# Side-chain changes in a minibinder against cobyrinic acid A,C-diamide synthase

The target, cobyrinic acid A,C-diamide synthase from Eubacteriales (possibly one domain of it): MLFSPVQDAVLPENIGGLYLPGGYPELYAKTLSENKTMLASIRQAVQAGLPTAAECGGFLYLGRSLEDADGKVWPMADVLPGDGIRVGRLVRFGYAEMTAKADSMLFCAGETLPIHEFHHWDSTANGTAFTACKNEKMQWECGFANENFYAGFPHLYWAGTPLPGRFVRAAERYSKTKG

The 72-residue starting minibinder: MRLLVFVNIIIDKDGKKIRATFGFSDGSILRIQLDNLTIEEVEEIFEELAEEIQELQEEVDEEILEEEEEEQ

In silico complex, binder last:
Amino acid sequence: MLFSPVQDAVLPENIGGLYLPGGYPELYAKTLSENKTMLASIRQAVQAGLPTAAECGGFLYLGRSLEDADGKVWPMADVLPGDGIRVGRLVRFGYAEMTAKADSMLFCAGETLPIHEFHHWDSTANGTAFTACKNEKMQWECGFANENFYAGFPHLYWAGTPLPGRFVRAAERYSKTKG
Amino acid sequence: MRLLVFVNIIIDKDGKKIRATFGFSDGSILRIQLDNLTIEEVEEIFEELAEEIQELQEEVDEEILEEEEEEQ
């Protein structure tokens, strides 16, 4: 089988949910960017309400553009407004707690959950759907969320939480309304 | 080192199928597909895949950190 975002022209038909848990798209941005039909397919599906969760590298892929390791900038899926930029050092590295500001696909307003970040890139639009807190002196806003969507630099901890059920139920609801 | 470039998990509309695709820097691809599932089985398998992906990513992240320290 071929590398899906590089070799496949579009998302499969009849999908109900998409999860992009990470990777290092910043190291292969040219290859991803050159598959324009896949980028368009993902953008169109997400804009049409496909339940989607994207973390870290997956979040960068959904942005407007991404700087590669050589400093060249490549268009990405353009689902989200931010540009992925190379910082050259770890940004907000480690464990933190994230609090949801509003109800969304994966979260209830006011819920606080553990997160983890590991990345040498940042985004010009980190998102405002959540507040993250590492300690009393280090807090920031992050992530994008709505009834069908989560994307942000934070990696989520899925096992032993309500998150898998919420995501799969969103996919189930989407499948019923679209077909 | 072979880096994970892109990963996706796709759930079918009817909840009977889950697919995972792993793409790596050397051009290799791993695909996993499970059919004929109940929605409860899809939830369980998704949870397991997400956990395994998290563990794999953390191992790769640690290897990257070690390489950066050795290059100093």

The binder's first strand ran along target residues G16 to P21, pairing backbone to backbone at G16, G17 and Y19. Its long helix stretched from the target's P164–E172 helix, past W158, to an aromatic patch of Y24, F93 and F118. All structures and binding effects here were computed, and none was measured.

## 1. F6M, F46I, Q54T and V60R

After these changes, the binder was predicted to bind about as before, so the start remained the working design. On the first strand, M6 kept target Y61 but exchanged F3, P5 and L20 for P25 and L32. In the helix, I46 retained only W158 of the target pocket that phenylalanine had occupied, while T54 and R60 kept their predecessors' partners. Gains and losses may have cancelled.

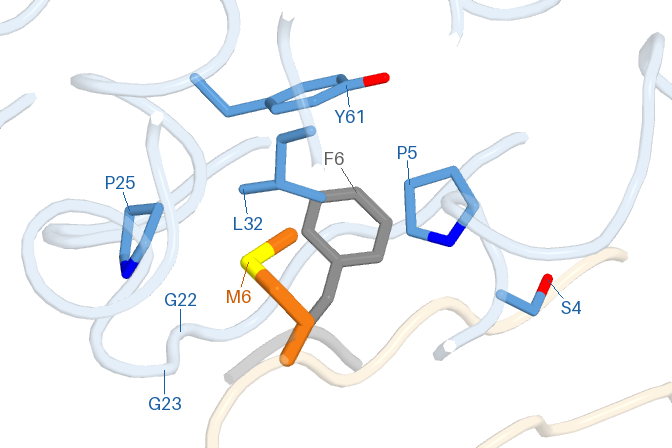
F6M, with the old side chain in gray, the new one in orange and target residues, including P5, P25, L32 and Y61, in blue. Throughout, dashed lines are the polar contacts of just the one model drawn; some don't hold up in repeat predictions, and the text doesn't count them.

## 2. E40S and D61P

Once these changes were made, the modelled interaction was undermined. Binder position 40 had no lasting contact either way. D61 had hydrogen-bonded to target Y24 and leaned on F118, and proline did neither. Lacking an amide hydrogen, proline may also have distorted the helix.

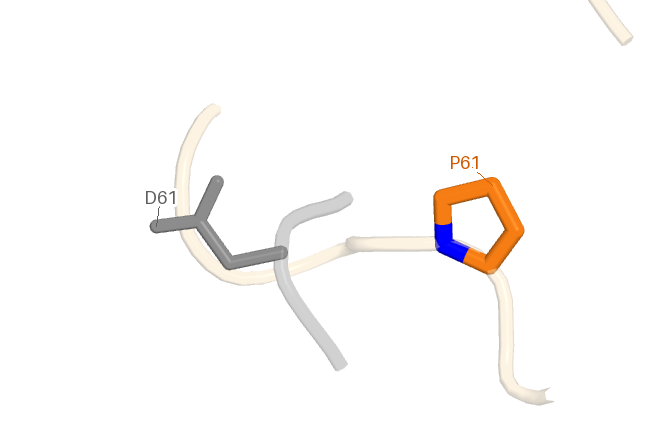
D61P, with the old binder laid onto the new pose and no target residue near enough to draw.

## 3. I11L, K13R, R19N and I29V

This mutant's predicted complex appeared as stable as the working design's. L11 preserved the backbone bonds to target G16 and G17 and added side-chain contact with G17 and V168, while R13 behaved much like lysine. N19 traded target P12 for a hydrogen bond to the M1 backbone, and the shorter V29 lost target F3. None of the changes was kept.

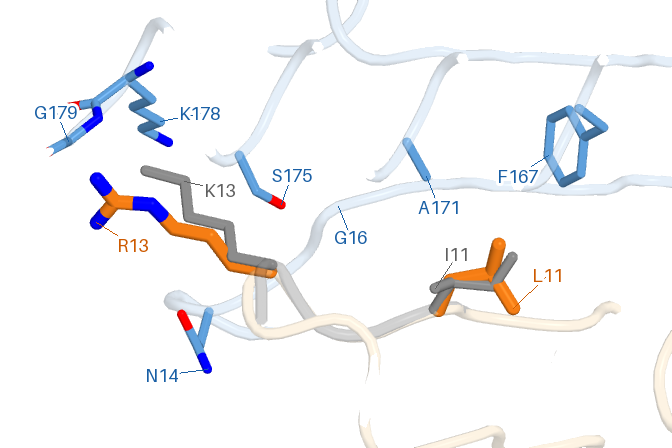
K13R and I11L among target N14, G16, F167, A171, S175 and K178.

## 4. L4I, N8S, I11V and K13E

This mutant's predicted affinity came out behind the working design's. Binder positions 4 and 8 only grazed the target before and after. V11, however, lost the backbone pairing and target F167, resting on A171 instead, and E13 lost lysine's hydrogen bonds to target N14, S175 and K178. The end of the strand had apparently come loose.

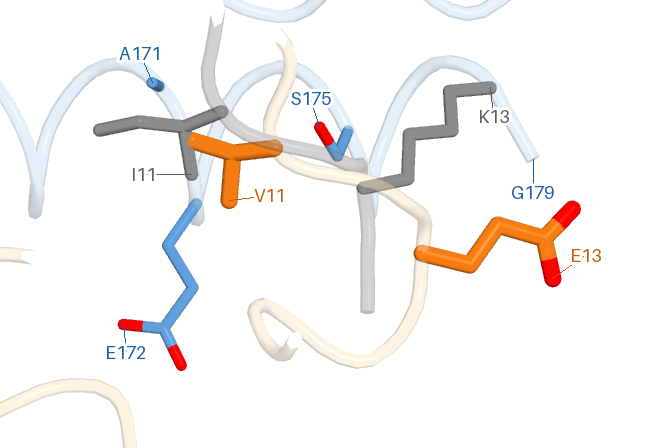
K13E and I11V near target A171, E172 and S175, with the old binder laid onto the new pose.

## 5. I11L and K13L

With these two leucines, the binder was predicted to bind tighter, and it became the working design. L11 again held the strand pairing while touching target G17, F167 and V168. In the following loop, L13 gave up lysine's hydrogen bonds and lay against target A171 and E172. Nonpolar cover for that helix plausibly helped, though neither change was tested alone.

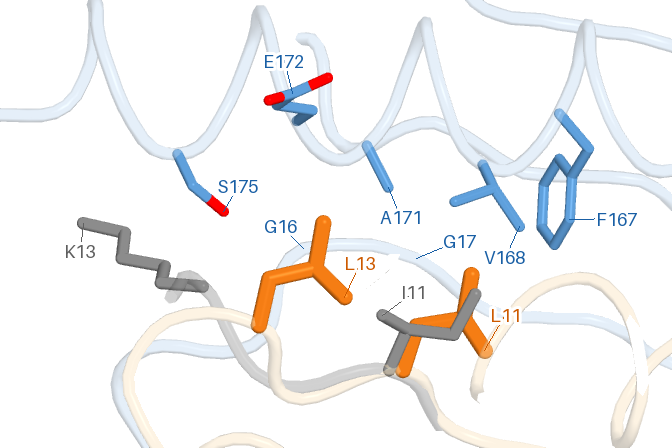
I11L and K13L beside target G16, G17, F167, V168, A171 and E172.

## 6. L11D and E51Q

These changes severely undermined the computed interaction. Q51 met target A159 just as glutamate had. D11 lost the backbone bonds to target G16 and G17 along with the F167 and V168 contacts. A carboxylate is costly to bury among nonpolar side chains, making it the likelier cause.

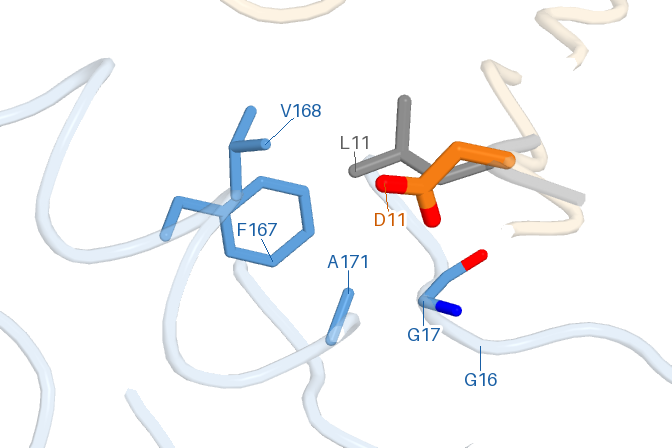
L11D with target G16, G17, F167, V168 and A171.

## 7. L11Y, Q33M, I64L and L65F

Carrying these changes, the modelled complex appeared far less stable. Y11 sat against target A171 with the pairing at G16 and G17 gone, suggesting that the ring did not fit leucine's place. M33 stayed off the target. Near the binder helix's end, L64 lost target F118, and F65 swapped F93 for H120.

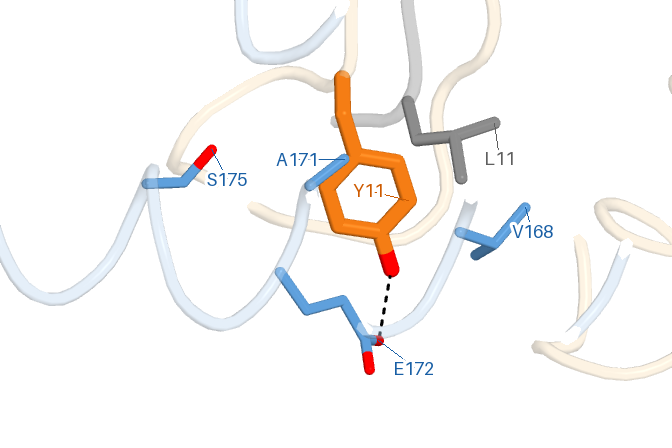
L11Y near target V168, A171 and E172, with the old binder laid onto the new pose.

## 8. D61V and I64T

Predicted affinity came out even, and the working design stood. V61 gave up the hydrogen bond to target Y24 but touched both F93 and F118, while T64 kept only F118. That bond therefore seemed replaceable by nonpolar contact, which points to proline's backbone effect as the trouble in mutant 2.

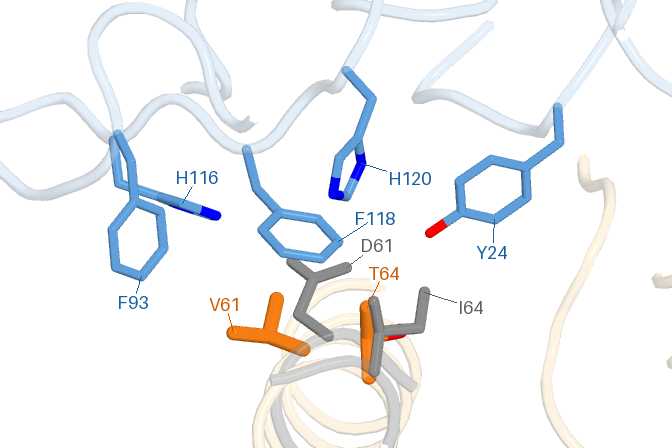
D61V and I64T facing target Y24, F93 and F118.

## 9. F46Y and A50Y

After these helix changes, the binder was expected to bind much more loosely. Y46 kept target Y19, W158, P164 and F167, and Y50 added Y19 and a hydrogen bond to the L156 backbone. The contacts do not readily explain the drop. A buried hydroxyl or crowding by the new ring might, especially as binder Q54 lost target Y157.

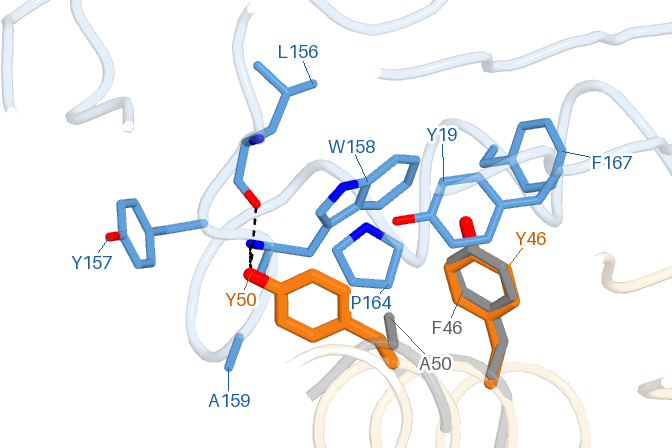
F46Y and A50Y among target Y19, L156, W158, P164 and F167.

## 10. N8S, G23F, Q33R and E58M

Once these changes were made, the predicted interaction was strengthened, and all were carried forward. On the second strand, F23 reached target V6 and Y28, where glycine had offered no side chain. R33 met target L2, M58 met Y95, and S8 stayed against F3. Binder L3 also settled onto target Y24 and L27. The broader nonpolar surface probably helped, but the credit cannot be divided.

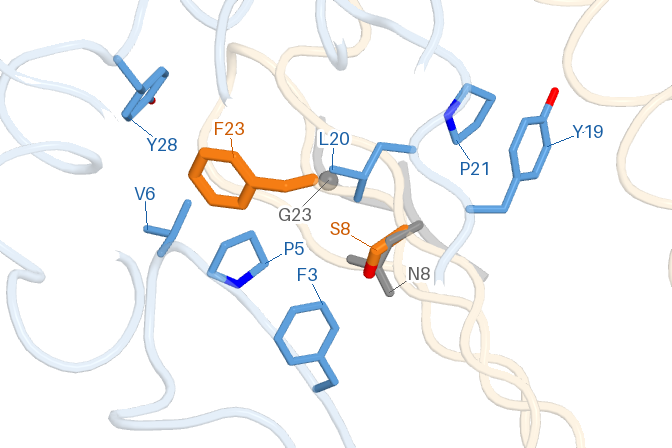
N8S and G23F with target F3, P5, V6 and Y28.

## 11. V7Y and E47W

With these two aromatics, the modelled complex appeared much less stable. W47 still touched target A159 and P164 but lacked glutamate's hydrogen bond to the G160 backbone. Y7 spread from target P21 onto G22, while binder L3 lost target Y24 and L27. Bulk at position 7 may have displaced the start of the strand.

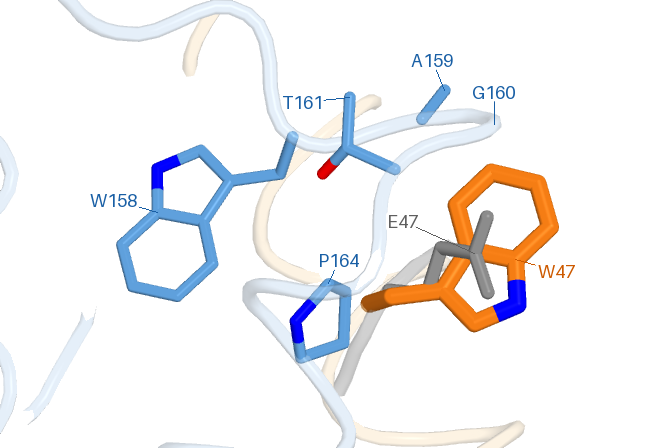
E47W beside target W158, A159, G160 and P164.

## 12. L11R, L13M, E43R and Q57I

This mutant's computed affinity came out far behind. R11 kept the strand pairing but left target F167 for A171. In the working design's model, L13 had lain by target N14, I15 and S175; M13 lost I15 and the hydrogen bond to S175. R43 lost target V168, and I57 could not make glutamine's bond to the P21 backbone. Any of these could have contributed.

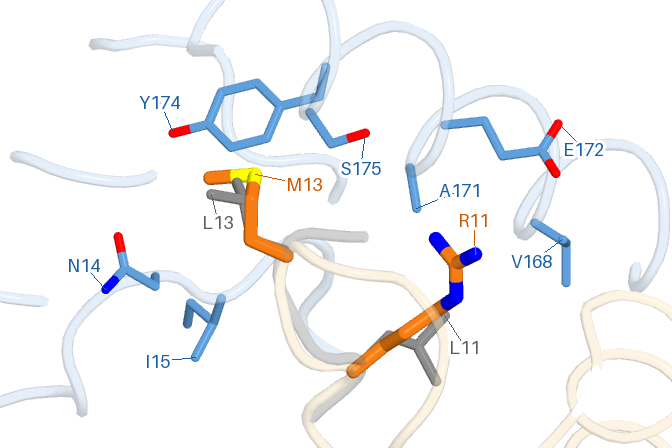
L11R and L13M near target N14, I15, A171 and S175.

## 13. L13I, F23Q, I39D and E47R

After these changes, the binder was predicted to bind more loosely. I13 retained only target S175, and Q23 kept V6 but lost Y28, which suits an aromatic partner. In the helix, D39 lost a marginal contact, and R47 lost target A159 and the G160 hydrogen bond. The damage may have been cumulative.

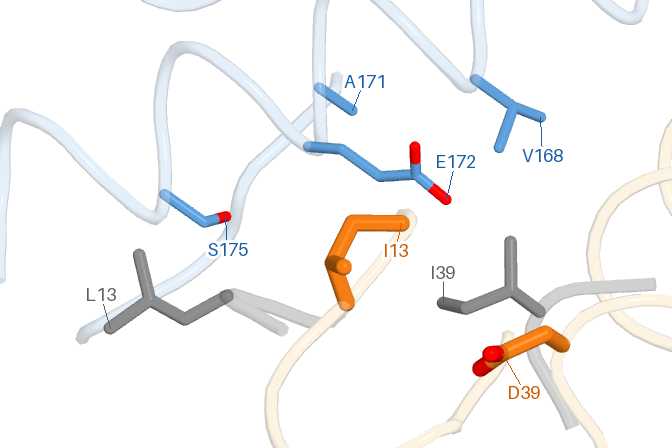
L13I and I39D near target V168, E172 and S175, with the old binder laid onto the new pose.

## 14. I9Q, L13K, D26Y and L65F

These changes greatly undermined the predicted interaction, and the pose shifted. Q9 lost both the backbone pairing and the side-chain contact that isoleucine had made with target Y19. K13 and Y26 made no lasting contact, although F65 added target L90 and F118. Since the starting design had accommodated lysine at 13, a polar residue in mid-strand was the stronger suspect.

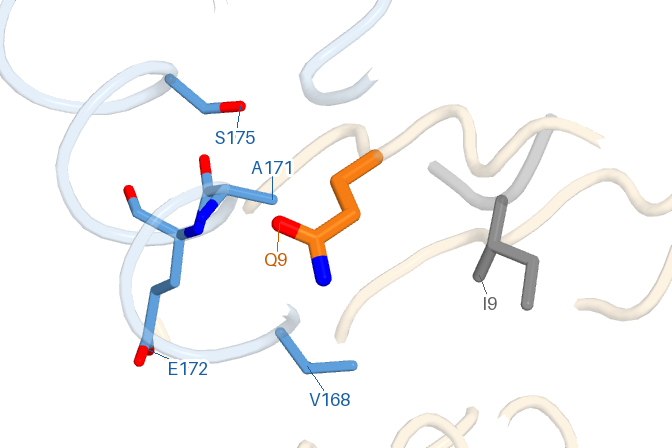
I9Q near target V168, A171, E172 and S175, with the old binder laid onto the new pose.

## 15. F6M and V7A

Carrying these changes, the complex was predicted to be more stable, and this became the working design. M6 kept target P5, L20 and Y61, A7 kept P21, and binder Q57 moved its hydrogen bond from the target's P21 backbone to G22. So little changed that the contacts hardly explain the gain. Slimmer side chains may have seated the strand better, though F6M had brought no net benefit with its companions in mutant 1.

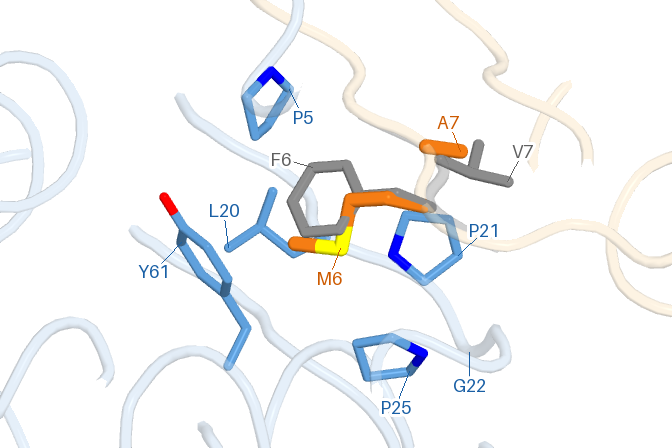
F6M and V7A against target P5, L20, P21 and Y61.

## 16. V5I, M6S, R19I and F23E

Predicted affinity came out behind the working design's. S6 lost target P5, L20 and Y61, and E23 lost V6 and Y28. I5 kept its backbone bond to target Y24 but lost L27, while binder position 19 stayed peripheral. Replacing two hydrophobic side chains with polar ones probably cost the most.

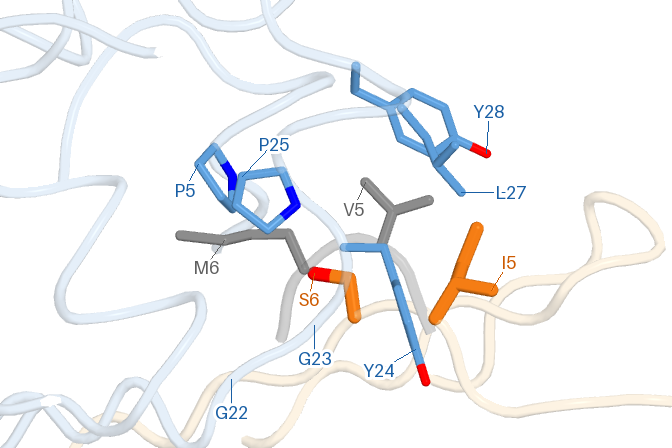
V5I and M6S near target P5, G22, Y24, L27 and Y28.

## 17. L11Q and R19Y

After these changes, the binder was expected to bind far more loosely. Y19, on the binder's second strand, lost only arginine's glancing contact with target M1. Q11 kept the backbone bonds but moved from target F167 to V168. As with arginine at 11, pairing seemed insufficient without a nonpolar side chain against F167.

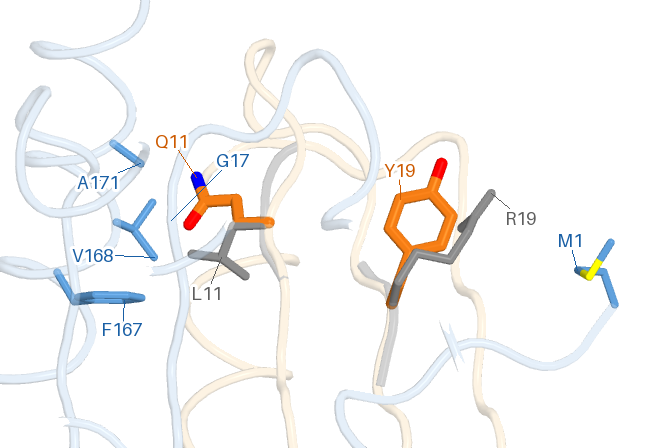
L11Q and R19Y with target M1, G17, F167 and V168.

## 18. I39V and V60I

With these changes, the modelled interaction was preserved, and neither was kept. V39 rested on target E172, and I60 merely brushed Y24, as valine had. Both positions lay at the rim, where one methyl group probably mattered little.

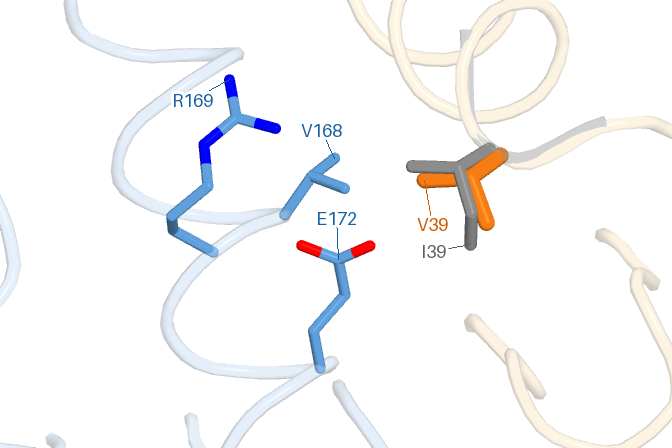
I39V beside target V168, R169 and E172.

## The resulting design

The best design was mutant 15, which carried F6M, V7A, N8S, I11L, K13L, G23F, Q33R and E58M. It was predicted to bind far better than the start, with a confidently modelled interface.

Its sequence: MRLLVMASIILDLDGKKIRATFFFSDGSILRIRLDNLTIEEVEEIFEELAEEIQELQMEVDEEILEEEEEEQ

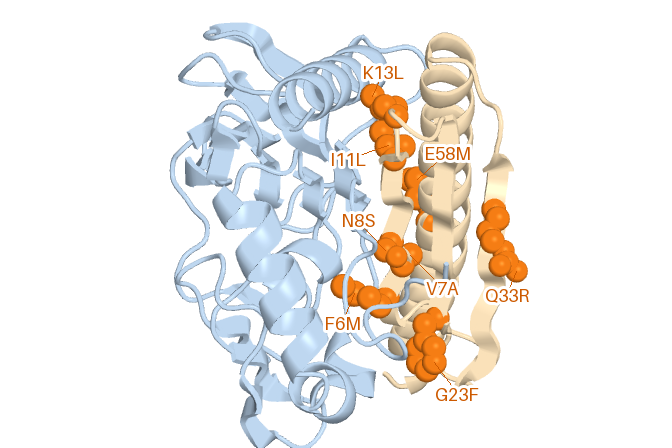
The final complex, with the target pale blue, the binder pale orange and side chains that differ from the start as orange spheres.

## What this target wants

The predictions favored a binder strand paired with target G16, G17, Y19 and Y24 and lined with well-fitted nonpolar side chains. These were methionine at binder position 6 against target L20 and Y61, a small residue at 7 over P21, isoleucine at 9 on Y19, and leucine at 11 against F167. Leucine at 13 and phenylalanine at 23, the latter facing target V6 and Y28, also belonged to improved designs.

Along the binder helix, the models favored keeping F46 among target Y19, W158, P164 and F167, with a small A50 beside it, E47 bonded to the G160 backbone, and M58 reaching Y95. Binder positions 39, 60, 61 and 64 tolerated some substitution.

Most changes came in groups, so individual verdicts remain inferences. The most consistent warning was against charged, polar or aromatic residues at binder position 11. The predictions also disfavored mutants with polar residues at 6, 9 or 23, tyrosine at 7 or at 46 and 50 together, loss of glutamate at 47, or proline within the helix.